# Nanobody variants against a Planctomycetota phosphohistidine phosphatase

The target was a phosphohistidine phosphatase from Planctomycetota, possibly a single domain of it: MDQEGHSSMSKQLLILRHAKSDHGDRTLSDHDRPLNARGREAAGTMGQFMKKQGLEPDLALCSSAVRTTETLSLLAQAGGMHPKTEFQDLLYLASATAMLELISTRAQREEQVLLVGHNPGSEDLLHVLGLGMHEMPTCTLAQVELEIDDWVLATGSVQARLLNLWLVKSLPEI

The starting nanobody, numbered sequentially along its chain: QVQLQESGGGLVQAGGSLRLSCAASGSISRILAAGWYRQAPGKQREFVAISIFGTTSEAGSVKGRFTISRDNAKNTVYLQMNSLEPEDTAVYYCNVITITGTYWGQGTQVTVSA

Modelled complex:
Amino acid sequence: MDQEGHSSMSKQLLILRHAKSDHGDRTLSDHDRPLNARGREAAGTMGQFMKKQGLEPDLALCSSAVRTTETLSLLAQAGGMHPKTEFQDLLYLASATAMLELISTRAQREEQVLLVGHNPGSEDLLHVLGLGMHEMPTCTLAQVELEIDDWVLATGSVQARLLNLWLVKSLPEI
Amino acid sequence: QVQLQESGGGLVQAGGSLRLSCAASGSISRILAAGWYRQAPGKQREFVAISIFGTTSEAGSVKGRFTISRDNAKNTVYLQMNSLEPEDTAVYYCNVITITGTYWGQGTQVTVSA
């Protein structure tokens, strides 16, 4: 039996790259591009998968781009999730360092934080955390365990483990 | 299709207030999120405020001055803008995310004079 023990020594970071965007409307800036139909379906699928896995983040930190916002909205609806949510211009096309700094300043008592962002920052974040180089296609979810008891410690050198990396097209049977 | 109509913009002196409205009409499915963005000339569109999951989030530059609210019965989103500064001058756009898609309004001009 796994106890949901309150290990004050670890936190979980979920890193989600937005789902597939629509490039058909050339009058939209990058920031404003929505998801395409397949991306909307993928976001819903990942949300349902997260529910089945018992992944219910306490806080979502989301880039303010349309595609990340739409990804989070659809994922949460499909998974029946209602995390406390903060939208941040600073996460738009953010570097891994900027992502970690934001997490360290905005997350407080939450045990599981979802970050919804972009590449290459999402992939680079795994590398910066010492987890190797992993490709994160759209709507890929990485589950990372950080050996910290306070999110302020998320910057710099931290012991981390990659618990799971889920590509939406390759999800195990739910 | 969903159509969004913003209203409430205009010219105001610094320190003043405006209330923006965004009314959604048409074949409206469940609204998941609704918010406001703004774009000043020559700048990228930036986040202002959003209402999602029964909570709100505001950009740091407007926190404490701007308040977003929703009237779900009327499918309308409001932005109450207080203590306006010249730097708030921009076209303000409503954005609505539903189960079926994402929609933008045409924008309403807000101009704050010194």

All structures and outcomes here were computed, with effects on binding inferred from models of the complex and not from measurements.

## The CDRs against the target's helix and strand

The first variant, I52F in CDR2, ranked better than the starting design. The isoleucine had rested against T85 and F87 on a strand of the target. Phenylalanine kept that footing and also reached L72 and S73 on the neighbouring helix, while the binder's F53 exchanged the target's L72 and P83 for S73 and Q77. The larger ring probably filled the space between helix and strand more completely. This variant became the baseline.

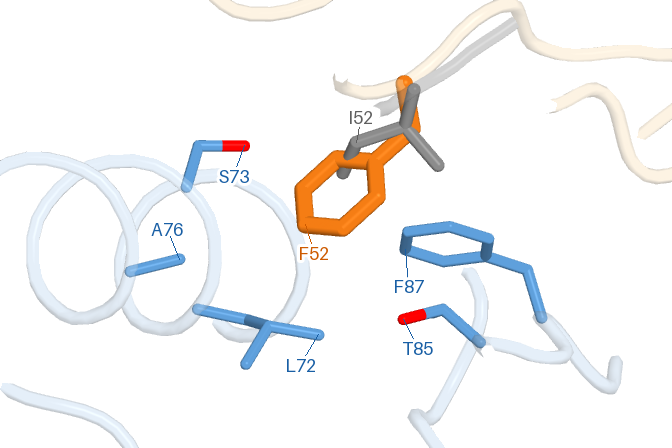
I52F beside target residues L72, S73, A76, T85 and F87, with the old side chain in gray, the new one in orange and the target in blue. The close-ups each come from a single predicted structure, whose polar contacts are dashed; the description keeps to bonds found in a majority of the models.

With I97Q in CDR3, the modelled interface deteriorated. Isoleucine had lain against the target's T69 and E70, and glutamine stayed in touch with both while adding hydrogen bonds to T69 and S73. A partly buried amide has to pay for the water it sheds, but the contacts themselves did not explain the decline. I97 stayed in the baseline.

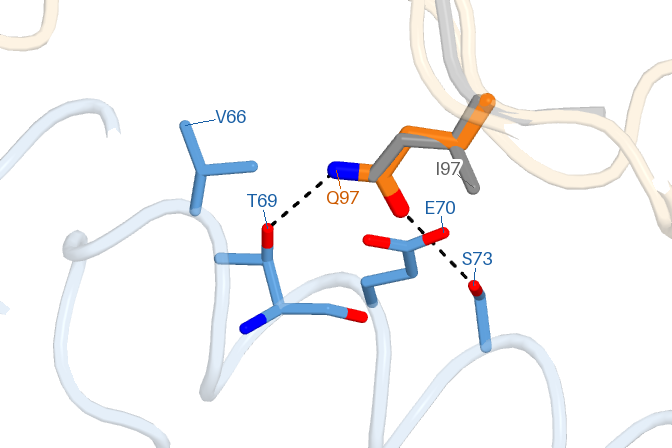
I97Q with target residues V66, T69, E70 and S73.

Combining I50T in CDR2 with T102N in CDR3 came out far behind in the prediction. Threonine at 50 still met the target's F87, though with less nonpolar surface to offer. Asparagine at 102 preserved the contact with P34 and the hydrogen bond to E70, and also leaned against E70. Elsewhere, the binder's R30 lost its packing with Q77, and F53 left S73. Either a poorer cover for F87 or a poorer fit at 102 could have been responsible, and neither replacement was kept.

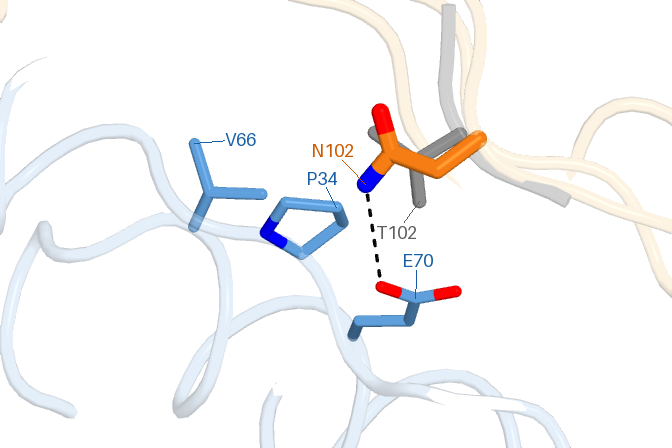
T102N with target residues P34, V66 and E70.

R30H in CDR1, together with F52P, also ranked far worse. R30 had lain along the target's Q77 and hydrogen-bonded to it, whereas histidine only grazed it. Proline at 52 retained T85 and F87 but gave up L72 and S73, the helix contacts that phenylalanine had brought. The binder's F53 also lost Q77, and its W104 lost D32. A short ring that restricts the backbone seemed a poor substitute for the aromatic bridge, although the histidine may have contributed.

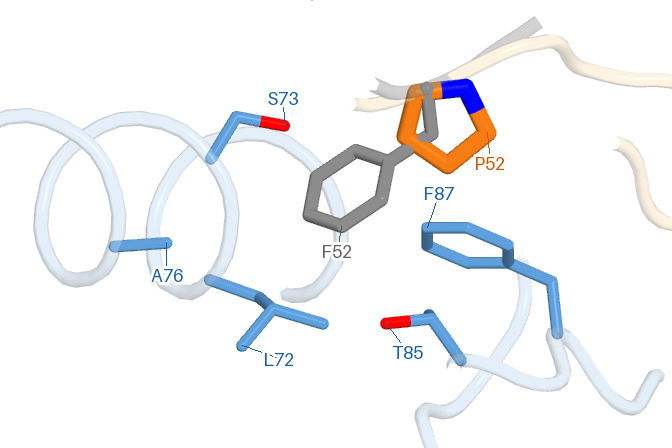
F52P with target residues L72, S73, A76, T85 and F87.

For L32G in CDR1 plus I97L, predicted binding was sharply reduced. L32 had covered S73, L74 and Q77 on the target helix, with I97 against T69 and E70 further along it. The variant could not be placed reliably on the target, so its contacts could not be read. Removing a side chain and loosening the loop with glycine looked more disruptive than exchanging two isomers, but the effects were not separated.

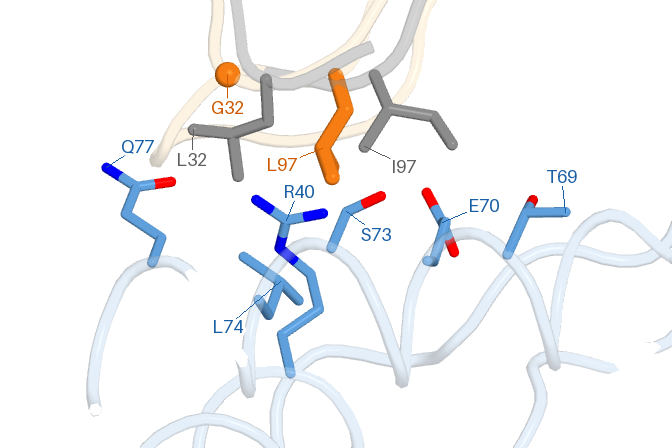
The I97L and L32G replacements with target residues R40, T69, E70, S73, L74 and Q77.

When I97Q was paired with T102A, the modelled interface improved. Q97 again hydrogen-bonded to the target's T69 and S73, and lay against E70. T102 had touched P34 and hydrogen-bonded to E70; alanine gave up P34, sat against E70 and bonded to it through the backbone. The binder's I99 gained L74, while R30 lost its packing with Q77.

Because I97Q alone had ranked worse, the alanine made the difference in the presence of glutamine, perhaps by letting CDR3 settle more comfortably against the helix. T102A was never tried alone, so the value of glutamine beside it remained open. Both replacements entered the baseline.

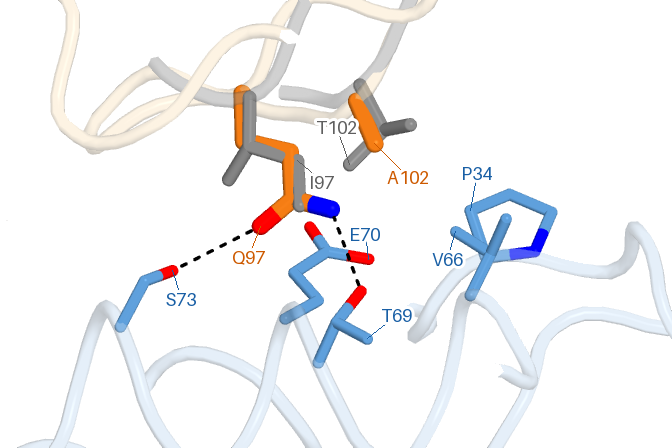
I97Q and T102A with target residues P34, V66, T69, E70 and S73.

Computed binding went down with the CDR1 pair R30K and L32E. Lysine, like the arginine in this baseline, only brushed the target's Q77. Glutamate at 32 kept Q77 but lost S73 and L74. The binder's I99 also left L74, and the hydrogen bonds from Q97 to S73 and from S57 to the F87 backbone disappeared. The likelier cause was the carboxylate, which is poorly suited to covering a leucine. The baseline was retained.

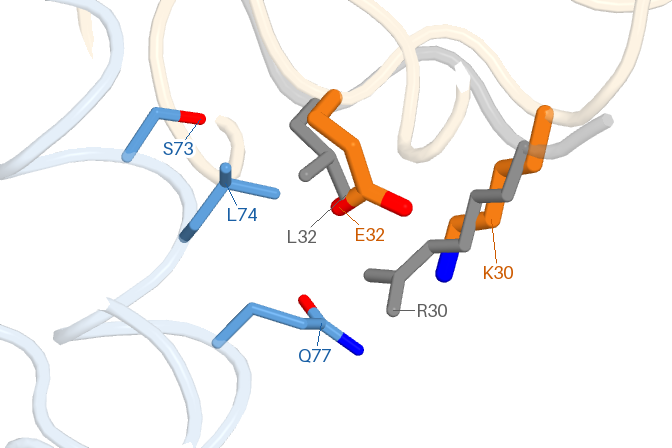
L32E and R30K with target residues S73, L74 and Q77.

Another CDR1 pair, R30S and A33L, came out ahead in the prediction. Serine made no lasting contact, but the arginine had by then been contributing little. Alanine at 33 had scarcely reached the target's S73, whereas leucine fitted against both S73 and F87, adding another link between helix and strand. The binder's framework residue F47 gained contact with D89, though F53 lost S73 and Q77, and I99 lost L74. The leucine's packing was the more plausible source of the gain, without being isolated. Both replacements were carried forward.

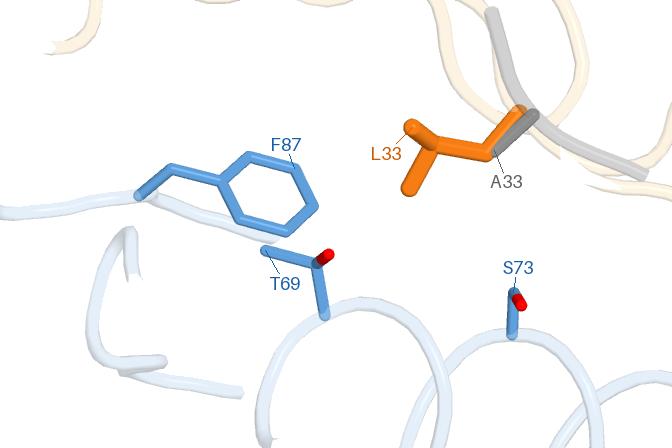
A33L with target residues T69, S73 and F87.

## The CDR1, CDR2 and CDR3 loop contacts

Predicted binding was essentially unchanged by L32I with T100D in CDR3. Isoleucine kept the target's S73 and Q77 but missed L74. Aspartate preserved the backbone hydrogen bond that T100 had made to R40, and formed no salt bridge despite the complementary charge. The binder's F47 gained a backbone hydrogen bond to D89, and F53 regained Q77. Both replacements may have been tolerated, or their effects may have cancelled. The baseline stayed as it was.

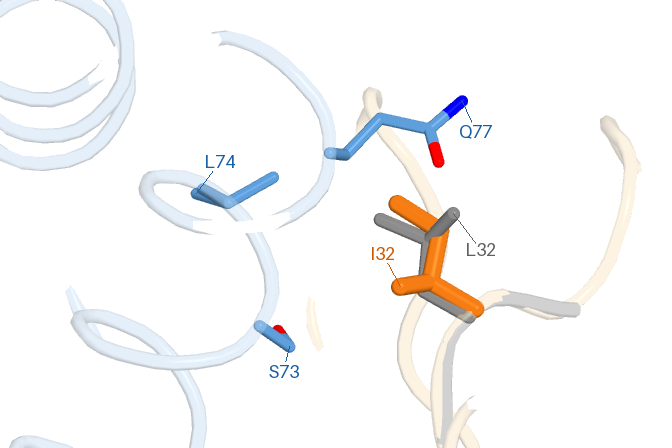
L32I with target residues S73, L74 and Q77.

The variant carrying F53A in CDR2 and N95P in CDR3 ranked worse. F53 had rested against the target's A76 and H82, and alanine held on to neither. N95 had only skimmed V66, and proline had no persistent partner. In addition, the binder's A102 no longer packed against E70, and W104 lost both L28 and its hydrogen bond to the D32 backbone. The missing ring could have accounted for the decline, as could a proline distorting the base of CDR3.

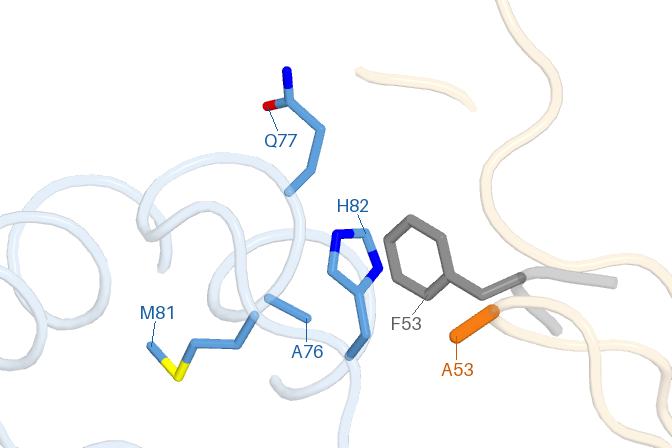
F53A with target residues A76, Q77, M81 and H82.

T100S with A102V, both in CDR3, came out behind in the prediction. Serine kept the backbone hydrogen bond to the target's R40. Valine touched P34 and V66 as well as E70, and the binder's I99 regained L74. However, the backbone bond from 102 to E70 was lost, along with W104's hold on L28 and the D32 backbone. The branched side chain may have made its new contacts at the expense of the nearby tryptophan.

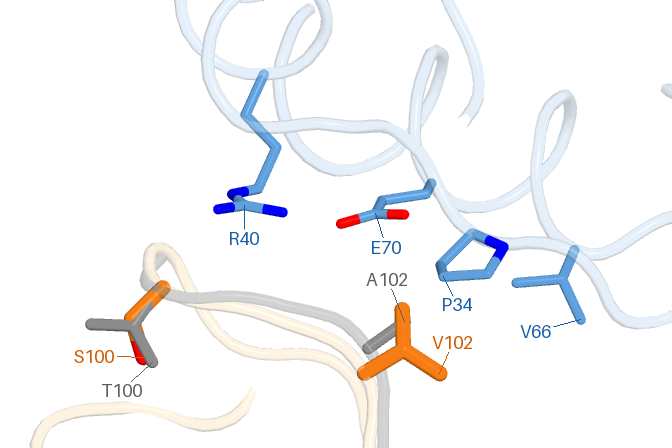
A102V and T100S with target residues P34, R40, V66 and E70.

T100P on its own ranked about level with the baseline and was not adopted. Even proline maintained the backbone hydrogen bond to the target's R40, suggesting that the bond used the carbonyl and that the threonine side chain mattered little. The binder's I99 gained L74 while A102 lost its backbone bond to E70, so that bond did not appear indispensable.

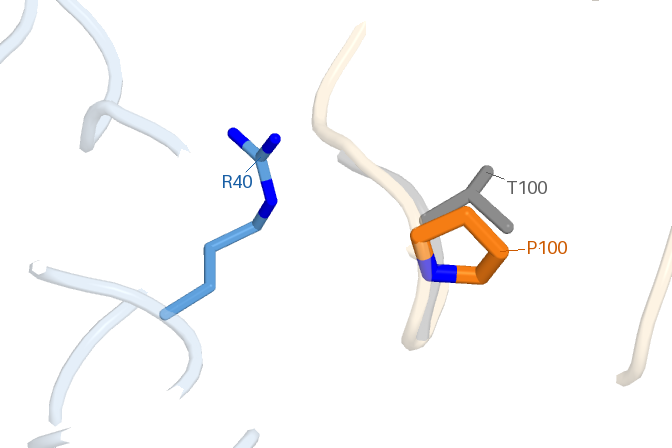
T100P with target residue R40.

With A102K alone, the modelled interface deteriorated markedly. Lysine lay against the target's P34 and E70, but made no salt bridge to the glutamate and lost alanine's backbone bond to it. W104 again let go of L28 and the D32 backbone, and new packing of F53 with Q77 and Q97 with T69 did not compensate. This single replacement supported the inference that position 102 had little room for a larger side chain, even one of apparently suitable charge.

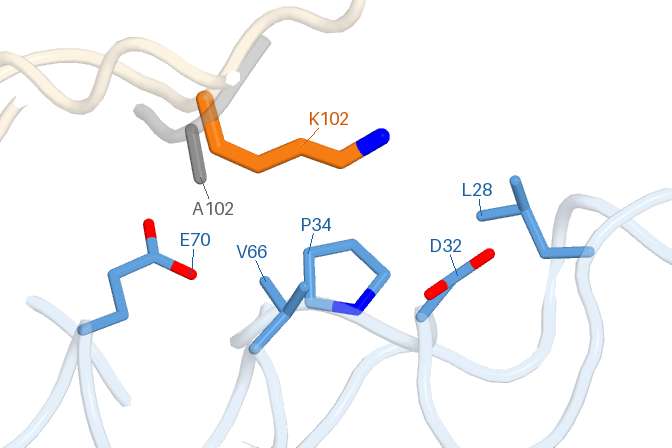
A102K with target residues L28, D32, P34, V66 and E70.

## The strand edge and the end of CDR3

Computed binding fell steeply with S57R in CDR2. The serine had made only glancing contact with the target's E86 and F87. Arginine lay against E86 and formed a salt bridge with it, but also brought its positive charge close to the target's R106. Across the interface, the binder's A102 lost its packing with E70. Repulsion from R106, or the cost of accommodating a long side chain, probably outweighed the ion pair, and serine was retained.

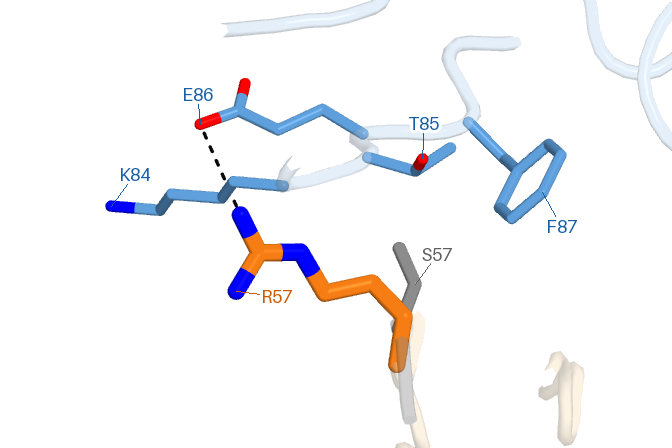
S57R with target residues K84, T85, E86 and F87.

Predicted binding was reduced by T100F combined with A102V. Phenylalanine made only marginal contact with the target's R40 and lost the backbone hydrogen bond. Valine again met P34, V66 and E70 without alanine's backbone bond; I99 again gained L74, and W104 lost L28 and its bond to D32. Seeing the same pattern with very different residues at 100 pointed toward the valine, though it was never tested alone.

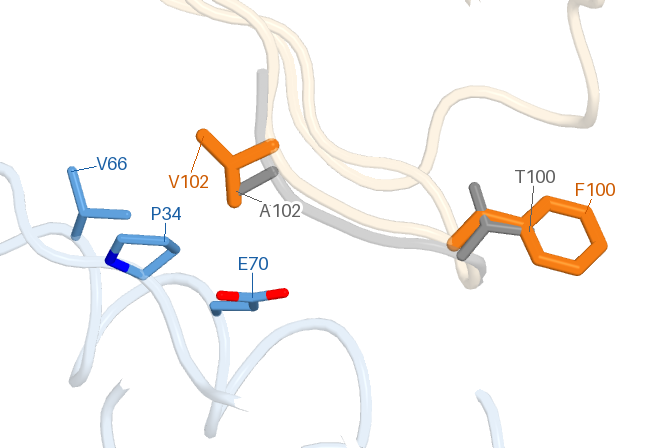
A102V and T100F with target residues P34, V66 and E70.

The combination of I50K and A102R ranked far worse. In the baseline, I50 lay against the target's F87 and A102 fitted against E70, but this variant gave no dependable binding arrangement to compare. It introduced long, charged side chains at both a hydrophobic contact and a position where lysine had already fared badly. Either could have been enough, and neither was kept.

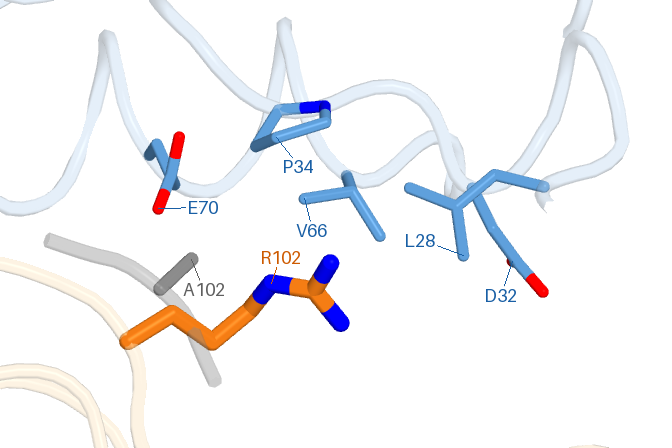
A102R with target residues L28, D32, P34, V66 and E70.

## What the predictions favor on this surface

The best design overall carried R30S, A33L, I52F, I97Q and T102A. It ranked far better than the start, and its interface was modelled with confidence.

Its sequence was: QVQLQESGGGLVQAGGSLRLSCAASGSISSILLAGWYRQAPGKQREFVAISFFGTTSEAGSVKGRFTISRDNAKNTVYLQMNSLEPEDTAVYYCNVQTITGAYWGQGTQVTVSA

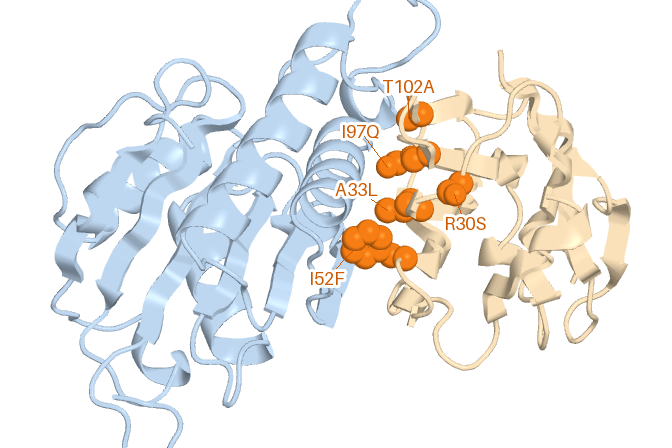
The whole final complex, with the target in pale blue, the binder in pale orange and the side chains that differ from the start as orange spheres.

The predictions favored hydrophobic side chains between the target's S73 helix and F87 strand. An aromatic ring at binder position 52, spanning both, had the most direct support. L33 and I50 added cover over F87, with L32 along the helix and F53 against A76 and H82, although these were only varied in pairs.

In CDR3, the preferred combination was Q97, hydrogen-bonded to the target's T69 and S73, with a small alanine at 102 beside E70. Position 100 met R40 through its backbone and tolerated some variety, while position 30 needed no lasting contact. The unaltered framework supplied the rest: Y37 and Q44 against H31, R45 in a salt bridge with D32, F47 over S64, F87 and D89, and W104 against L28, D32 and V66.

The predictions argued against bulk at 102, arginine at 57 near the target's R106, and, less directly, charged or much smaller residues in the hydrophobic cluster. On this surface, an added hydrogen bond or salt bridge was no guarantee of better predicted binding; the models favored side chains that filled the available space without displacing their neighbours.